Substitutions in a minibinder against holo-[acyl-carrier-protein] synthase

The target is holo-[acyl-carrier-protein] synthase from Alicyclobacillaceae, an enzyme that transfers phosphopantetheine from coenzyme A to acyl carrier protein. The site spans a set of strands and the neighbouring helices and loops, where nonpolar side chains lie among several arginines. The binder has 64 residues and four helices. All structures and binding changes described here are computational predictions, not observations.

Target sequence: MSAEGETGVILGMGTDVVEIHRIRQAYERYGERLLLRVLAPGELAAAARMVEPRRIEYLAGRFAAKEALAKAAGMGLGRLRMAAVEVRLTPSGLTAVWLDAGMAQAFAGEAWHVSIAHGRTVAVATAIRERRDGAETSGRART

Starting binder sequence: DEEEEYDFYVESNPKSPVAKFTLLAARAAERSKADGPNSPLSRFLRAMKLAKGDDELFDRLYNQ

In silico complex, binder last:
């Protein structure tokens, strides 16, 4: 009996680049509606405790990260409800928490790694989708 | 025509392989500074503008 459940296979990867000034302009125009479309509830709470320019930079990073997640998931643009995924900090780094029940089930047993870099004018995010092999190999992939 | 080293802020663990890759991508993006009219952000903002607060119309537009 092997404990090889820790072995991972990369199933997908995505990256996205966002110009921060474009997020700022959109926030000036759309205000809270932009936040509600992009941010999950926990992220909204975090953003509410921020002041400018940090809130705009945070929003830009989260937008980039959620587009990177959609790419890593193999989803077309717009098919990911951004507010239904939270990019959450854990001891091992940023991960994705899938708040939509269908996606949470579809991605069960997978690990998601996220990174967000903030430059002077851009935010860039990368998402890596990893399947952990061996943790449950009974052939119960079907329901 | 040498460019100055630009400090980037990386959220969470900057030493991870994914963070190192992301930092390299960010440096390249700063040099180009283009996200184009077909970028995800451009499509998102176009949908925001055209939908005028109609959520069903936004979803239809953004999925195109």
């Amino acid at each position: 009996m092997s404990a090889e459940g820790e072995t991972g296979v990369i199933l997908g990867m995505g990256t996205d680049v966002v110009e921060i000034h474009r997020i700022r302009q959109a926030y000036e125009r759309y205000g809270e509606r932009l936040l509600l479309r992009v941010l999950a509830p926990g992220e909204l709470a975090a953003a509410a405790r921020m002041v400018e320019p940090r809130r705009i930079e945070y929003l830009a990073g989260r937008f980039a990260a959620k587009e990177a997640l959609a790419k890593a998931a193999g989803m077309g643009l717009g098919r990911l409800r951004m507010a239904a995924v939270e990019v959450r900090l854990t001891p091992s780094g940023l991960t994705a928490v899938w708040l939509d029940a269908g996606m949470a089930q579809a991605f069960a047993g997978e690990a998601w790694h996220v990174s967000i870099a903030h430059g002077r004018t851009v935010a860039v995010a990368t998402a890596i989708r990893e399947r952990r092999d061996g943790a449950e190999t009974s052939g119960r992939a079907r329901t | 025509d040498e460019e100055e080293e630009y400090d980037f802020y990386v959220e969470s663990n900057p030493k991870s392989p994914v963070a190192k890759f992301t930092l390299l991508a960010a440096r390249a993006a700063e040099r180009s500074k283009a996200d184009g009219p077909n970028s995800p952000l451009s499509r998102f903002l176009r949908a925001m503008k055209l939908a005028k607060g109609d959520d069903e119309l936004f979803d239809r537009l953004y999925n195109q």

The first mutant, Asn63Phe, alters a loop residue near the binder's C terminus that only grazes target residues Leu77, Gly78 and Arg79. With this substitution, the binder is predicted to rank above the starting design, and the mutant is kept. The new ring lies along the target loop from Gly78 to Arg81, probably covering surface that a small amide leaves exposed.

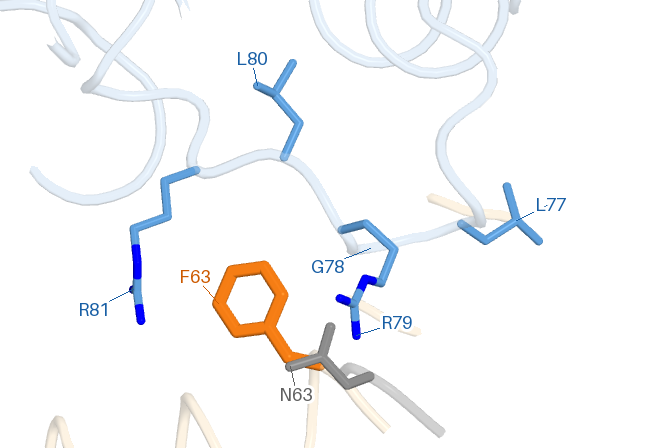
Asn63Phe beside target residues Leu77 to Arg81, with the old side chain gray, the new one orange and the target blue. In every panel, a dashed line is a polar contact in that particular model; the discussion ignores those that don't recur across predictions.

Val18Leu lengthens a side chain in the binder's second helix that rests on target residues Ser115, Thr126 and Ile128. Assuming the binder acquires it, the complex is expected to be more stable, and the substitution is carried forward. Leucine keeps those contacts and reaches target His113 and Val114, suggesting that it fills the strand surface more completely.

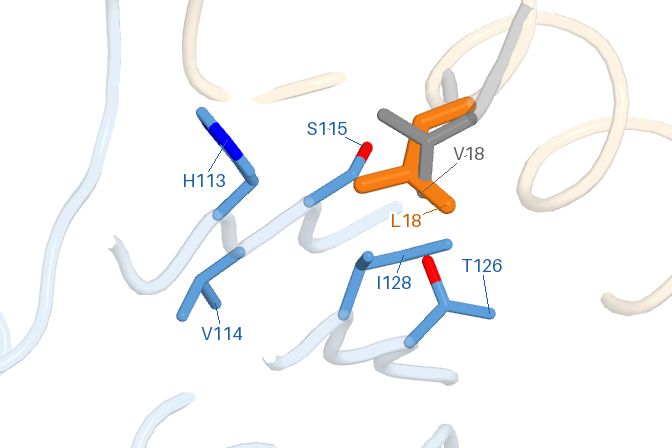
Val18Leu with target residues His113, Val114, Ser115, Thr126 and Ile128.

Gly53Phe replaces a loop glycine whose backbone hydrogen bonds to target Arg33. If it is engineered into the binder, the target is predicted to find it a far looser partner, so it is discarded. The binder shifts, and the ring lands on target Val18, Arg22, Ile23 and Phe63. The original arrangement may need glycine's small size or backbone flexibility.

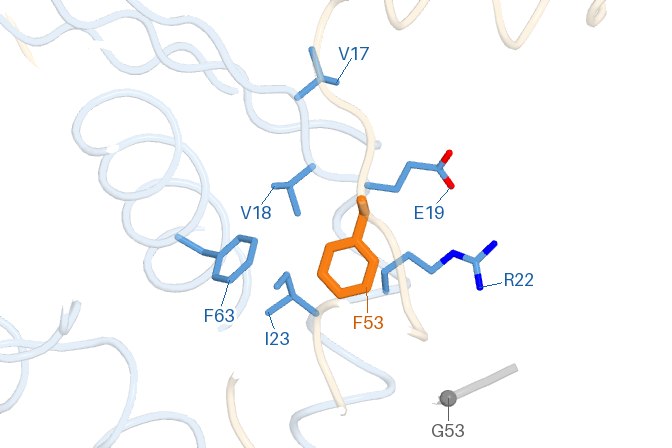
Gly53Phe, with the old binder laid onto the new pose, near target Val17, Val18, Glu19, Arg22, Ile23 and Phe63.

Pro40Tyr/Phe44Leu changes the third helix, where proline touches target Glu67 and phenylalanine nestles among target Leu34, Arg37, Val38, Phe63 and Met82. When the pair is introduced, modelled binding is greatly weakened, and neither is kept. Tyrosine adds contacts with target Phe63 and Leu77, but leucine falls short of target Leu34 and Val38. An underfilled pocket is a plausible cause, although the tyrosine could also contribute.

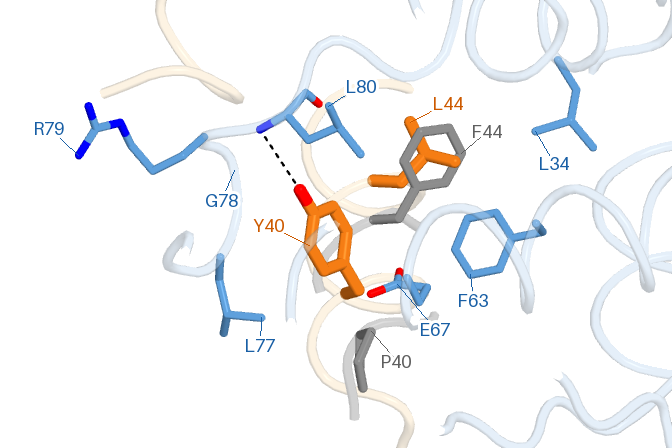
Pro40Tyr/Phe44Leu with target Leu34, Phe63, Glu67 and Leu77 to Leu80.

Glu3Thr/Phe21Tyr pairs a first-helix position that has no steady target contact with a second-helix ring that rests on target Thr126. The mutant likely ranks alongside the best design so far in predicted binding, and is not adopted. Threonine remains free of the target and tyrosine keeps the same contact, so the added hydroxyl seems to offer little.

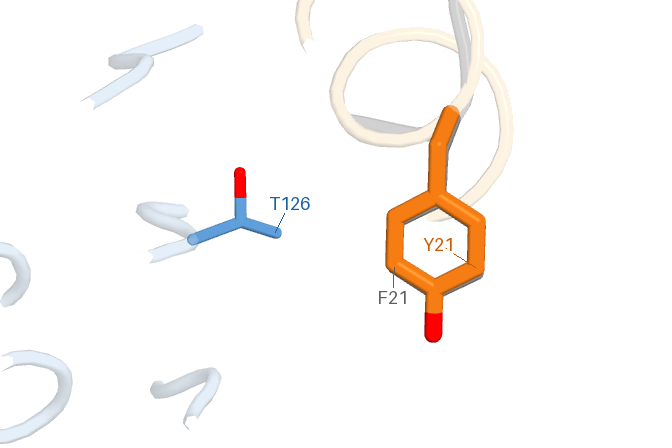
Phe21Tyr beside target Thr126.

Phe8Leu/Lys33Pro alters two binder loops, where phenylalanine contacts target Gly119 and lysine just brushes target Glu19. With both in place, the complex is computed to be more stable, and both are retained. Neither new side chain makes much contact, although binder Val10 gains packing on target Ile116 and binder Asn13 bonds to the backbone of target Ser92. The benefit may come indirectly through loop shape, and cannot be assigned to either substitution.

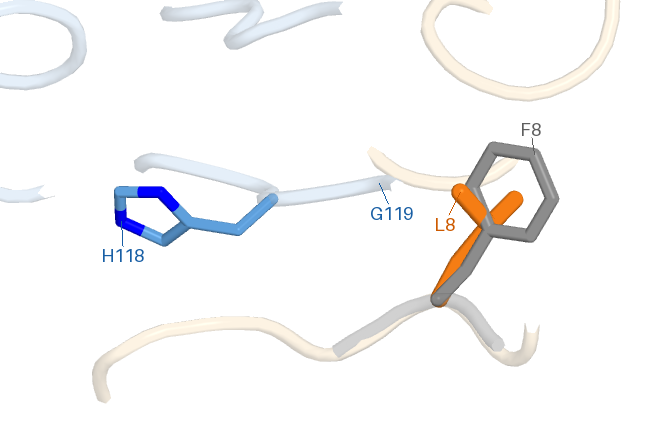
Phe8Leu near target His118 and Gly119.

Phe58Ser/Tyr62Trp changes the fourth helix, where phenylalanine lies against target Arg37, and tyrosine touches target Gly78 and hydrogen bonds to target Glu67. The target is expected to find this mutant a much looser partner, and it is set aside. Serine bonds to Arg37 but offers no broad packing surface, tryptophan loses the bond to Glu67, and binder Asp55 lets go of Arg37. Any of these losses could matter.

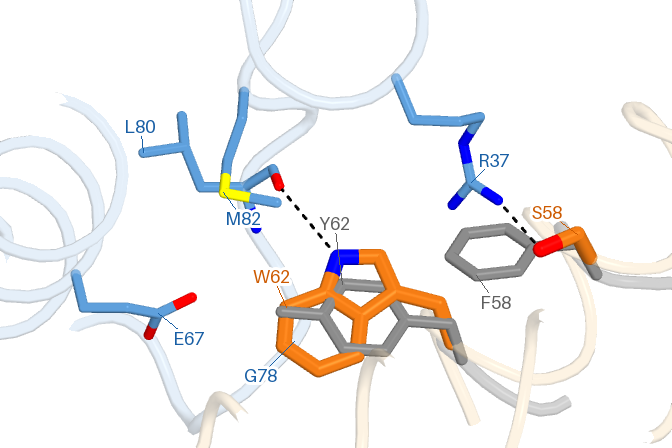
Phe58Ser/Tyr62Trp with target Arg37, Glu67, Gly78, Leu80 and Met82.

Leu41Thr/Asp59Glu involves a third-helix leucine seated on target Arg22, Ile23 and Phe63, and a fourth-helix aspartate that forms salt bridges with target Arg37 and Arg81. When the pair is introduced, predicted binding is weakened, and the mutant is dropped. Threonine reaches only target Phe63, and glutamate pairs only with Arg81. Reduced nonpolar packing is a reasonable explanation, though the two effects are not separated.

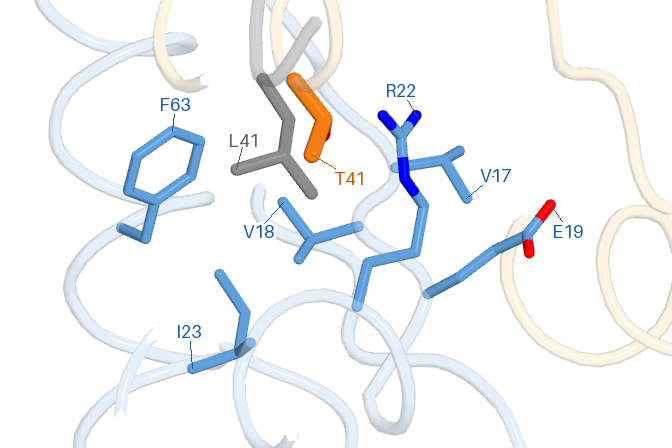
Leu41Thr with target Val17, Val18, Glu19, Arg22, Ile23 and Phe63.

Leu24Pro/Arg43His replaces a second-helix leucine with no steady target contact and a third-helix arginine that leans on target Leu77. This binder is predicted to rank below the best design so far, which stays in place. Neither new residue holds a target contact. Histidine is probably too short to reach Leu77, while proline, lacking a backbone amide hydrogen, may disturb its helix.

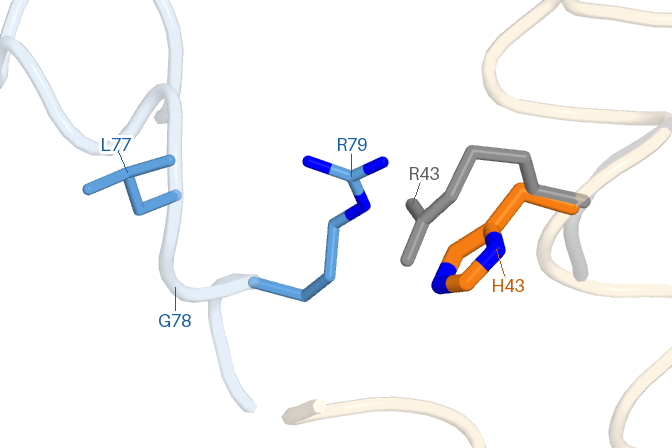
Arg43His near target Leu77, Gly78 and Arg79.

Leu18Ser/Glu30Trp alters both ends of the second helix. The leucine packs on the target's strands, and the glutamate hydrogen bonds to the target backbone from Arg120 to Val122 and to the Thr121 side chain. Assuming the binder acquires both, the modelled complex is far less stable, and neither is retained. Serine stays on the strands and bonds to target Ser115, but tryptophan finds no steady contact. The loss of the carboxylate's bonds and of leucine's bulk may both be responsible.

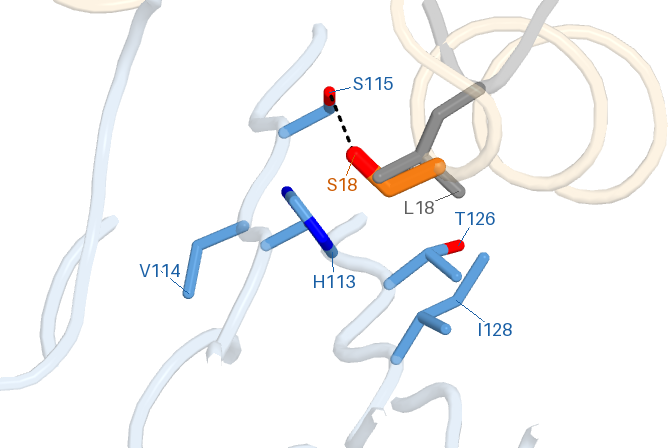
Leu18Ser with target His113, Val114, Ser115, Thr126 and Ile128.

Glu11Gln/Leu23Lys changes a loop glutamate that forms a salt bridge with target Arg62, pairs backbone to backbone with target Ile116 and bonds to target His118, along with a second-helix leucine that skims target Ala117. The target is predicted to find this a looser partner, so the pair is discarded. Lysine remains peripheral, glutamine has no steady contact, and binder Tyr9 loses its backbone bond to His118. The negative charge may help to hold this loop against the strand.

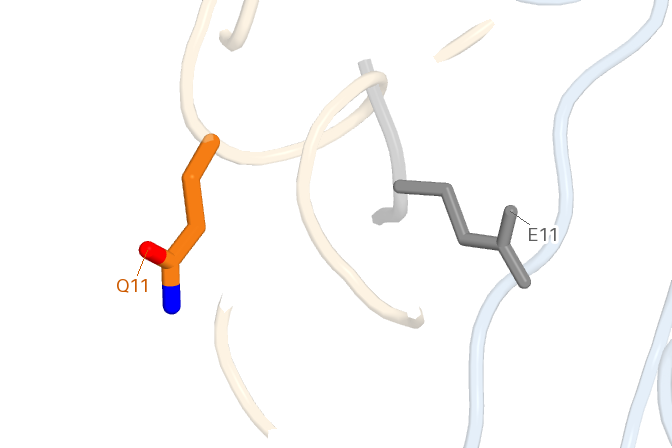
Glu11Gln, with the old binder laid onto the new pose and no target residue close enough to be drawn.

Ala34Val enlarges a binder loop residue with no lasting target contact. When it is introduced, computed binding is essentially unchanged, and alanine is kept. Valine touches target Val17, but binder Thr22 loses its bond to target Ser115, so a small gain may be offset.

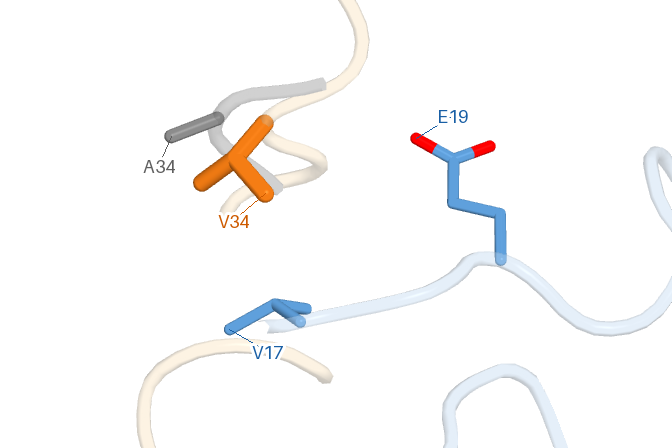
Ala34Val near target Val17 and Glu19.

Asp59Tyr removes the binder carboxylate that bridges target Arg37 and Arg81. The mutant is predicted to rank level with the best design so far and is not taken up. Tyrosine packs on Arg81, and binder Met48 gains contacts with target Leu34 and Arg37. Packing may compensate for the salt bridges, which appear dispensable.

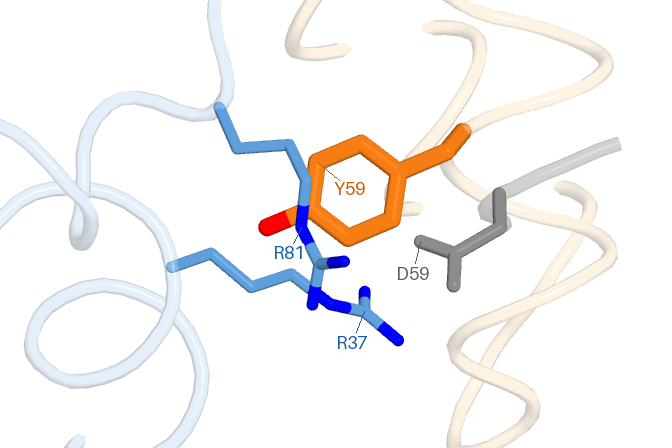
Asp59Tyr with target Arg37 and Arg81.

Glu11Leu/Phe21Trp replaces the glutamate that engages target Arg62, Ile116 and His118, and the ring on target Thr126. With these substitutions, the complex is expected to be less stable, and both are rejected. Leucine touches only target Ala117, and tryptophan makes no steady contact. Both mutants with a neutral residue at binder position 11 thus lose the salt bridge and fare worse, which suggests a role for the charge, although each carries another substitution.

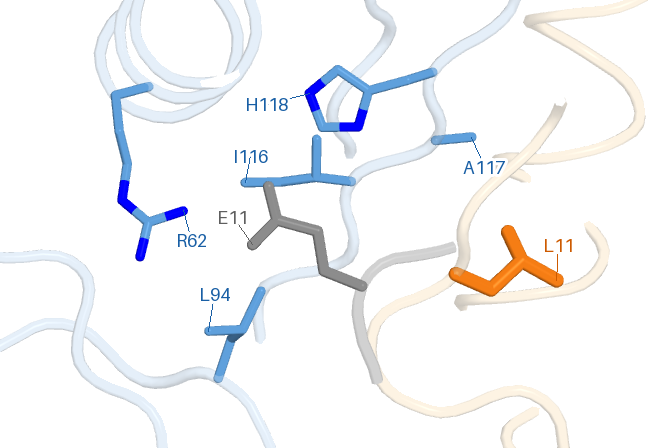
Glu11Leu with target Arg62, Leu94, Ile116, Ala117 and His118.

Asp55Ser changes a fourth-helix residue that forms salt bridges with target Arg33 and Arg37 and a backbone hydrogen bond to Arg37. The target is predicted to hold this partner about as tightly as before, and the aspartate stays. Serine preserves only the backbone bond. The salt bridges probably add little, as is common where water competes for the charges.

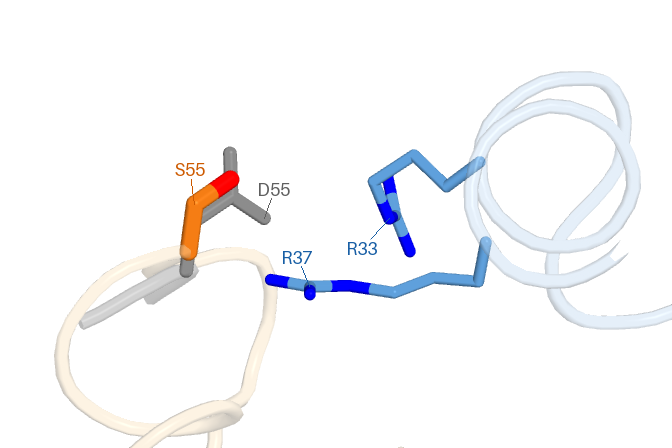
Asp55Ser with target Arg33 and Arg37.

Tyr6Leu/Asp35Thr replaces a first-helix tyrosine resting on target Gly119 and Arg120, and a loop aspartate that pairs with target Arg22 but also sits close to the negative target Glu19. When the two are introduced, predicted binding is improved, and both are carried forward. Leucine has no steady contact, while threonine packs on target Val17 and Glu19 and hydrogen bonds to the latter. Trading repulsion for a hydrogen bond is a likely explanation, though neither substitution is tested alone.

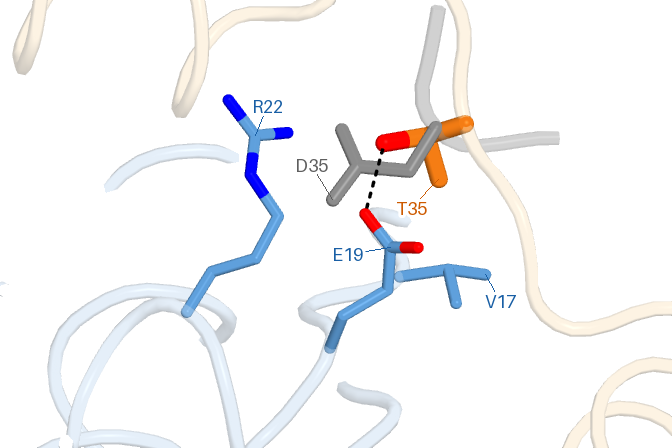
Asp35Thr with target Val17, Glu19 and Arg22.

Thr35Gly/Phe63Asn removes that threonine's contacts with target Val17 and Glu19, and replaces the binder ring lying along target Gly78 to Arg81. The mutant is predicted to rank below the best design so far and is not kept. Glycine only grazes target Arg22, while asparagine touches Gly78 and bonds to the backbone of target Arg79 but misses Leu80 and Arg81. This agrees with the earlier preference for phenylalanine, although losing threonine may also contribute.

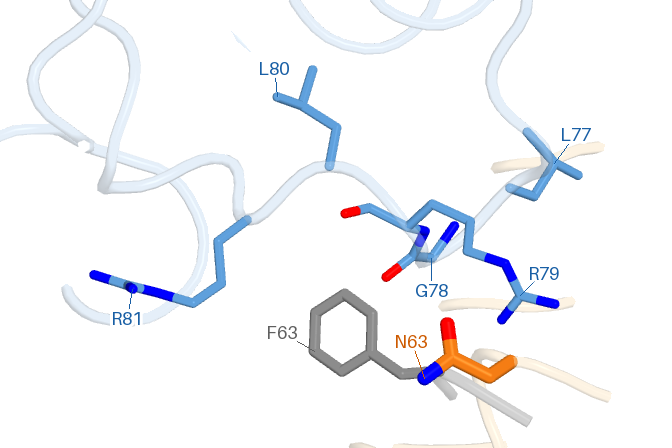
Phe63Asn beside target Leu77 to Arg81.

The best design overall carries Tyr6Leu/Phe8Leu/Val18Leu/Lys33Pro/Asp35Thr/Asn63Phe. It is predicted to bind far better than the starting design, and its interface is modelled with confidence.

Final binder sequence: DEEEELDLYVESNPKSPLAKFTLLAARAAERSPATGPNSPLSRFLRAMKLAKGDDELFDRLYFQ

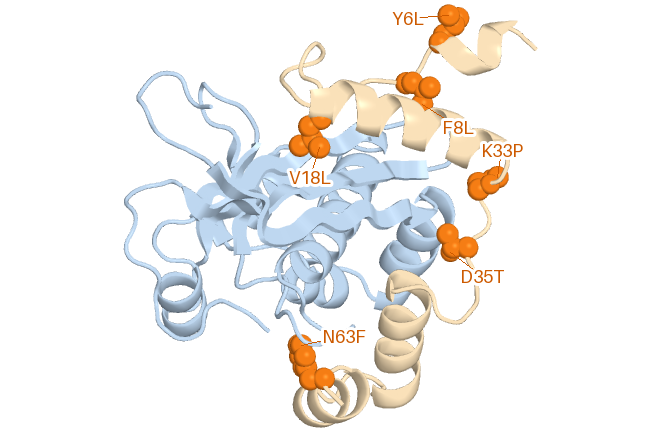
The final complex, with the target pale blue, the binder pale orange and the side chains that differ from the start as orange spheres.

The predictions favor a binder that covers this target's nonpolar surfaces with well-sized side chains. The clearest evidence is for leucine at binder position 18, on the strands around target Val114 and Ile128, and phenylalanine at 63, along the target loop from Gly78 to Arg81. Paired substitutions suggest, less directly, keeping binder Leu41 and Phe44 against the target's helices and Phe58 against target Arg37.

The favored polar groups have specific partners: binder Glu11 with target Arg62, binder Glu30 with the target backbone from Arg120 to Val122, binder Tyr62 with target Glu67, and a neutral hydroxyl at binder position 35 with target Glu19. The salt bridges from binder positions 55 and 59 can each be given up with little predicted change. The predictions argue against a bulky residue in place of binder Gly53 and, more tentatively, against proline within the second helix, a negative charge beside target Glu19, and smaller side chains at the main packing positions.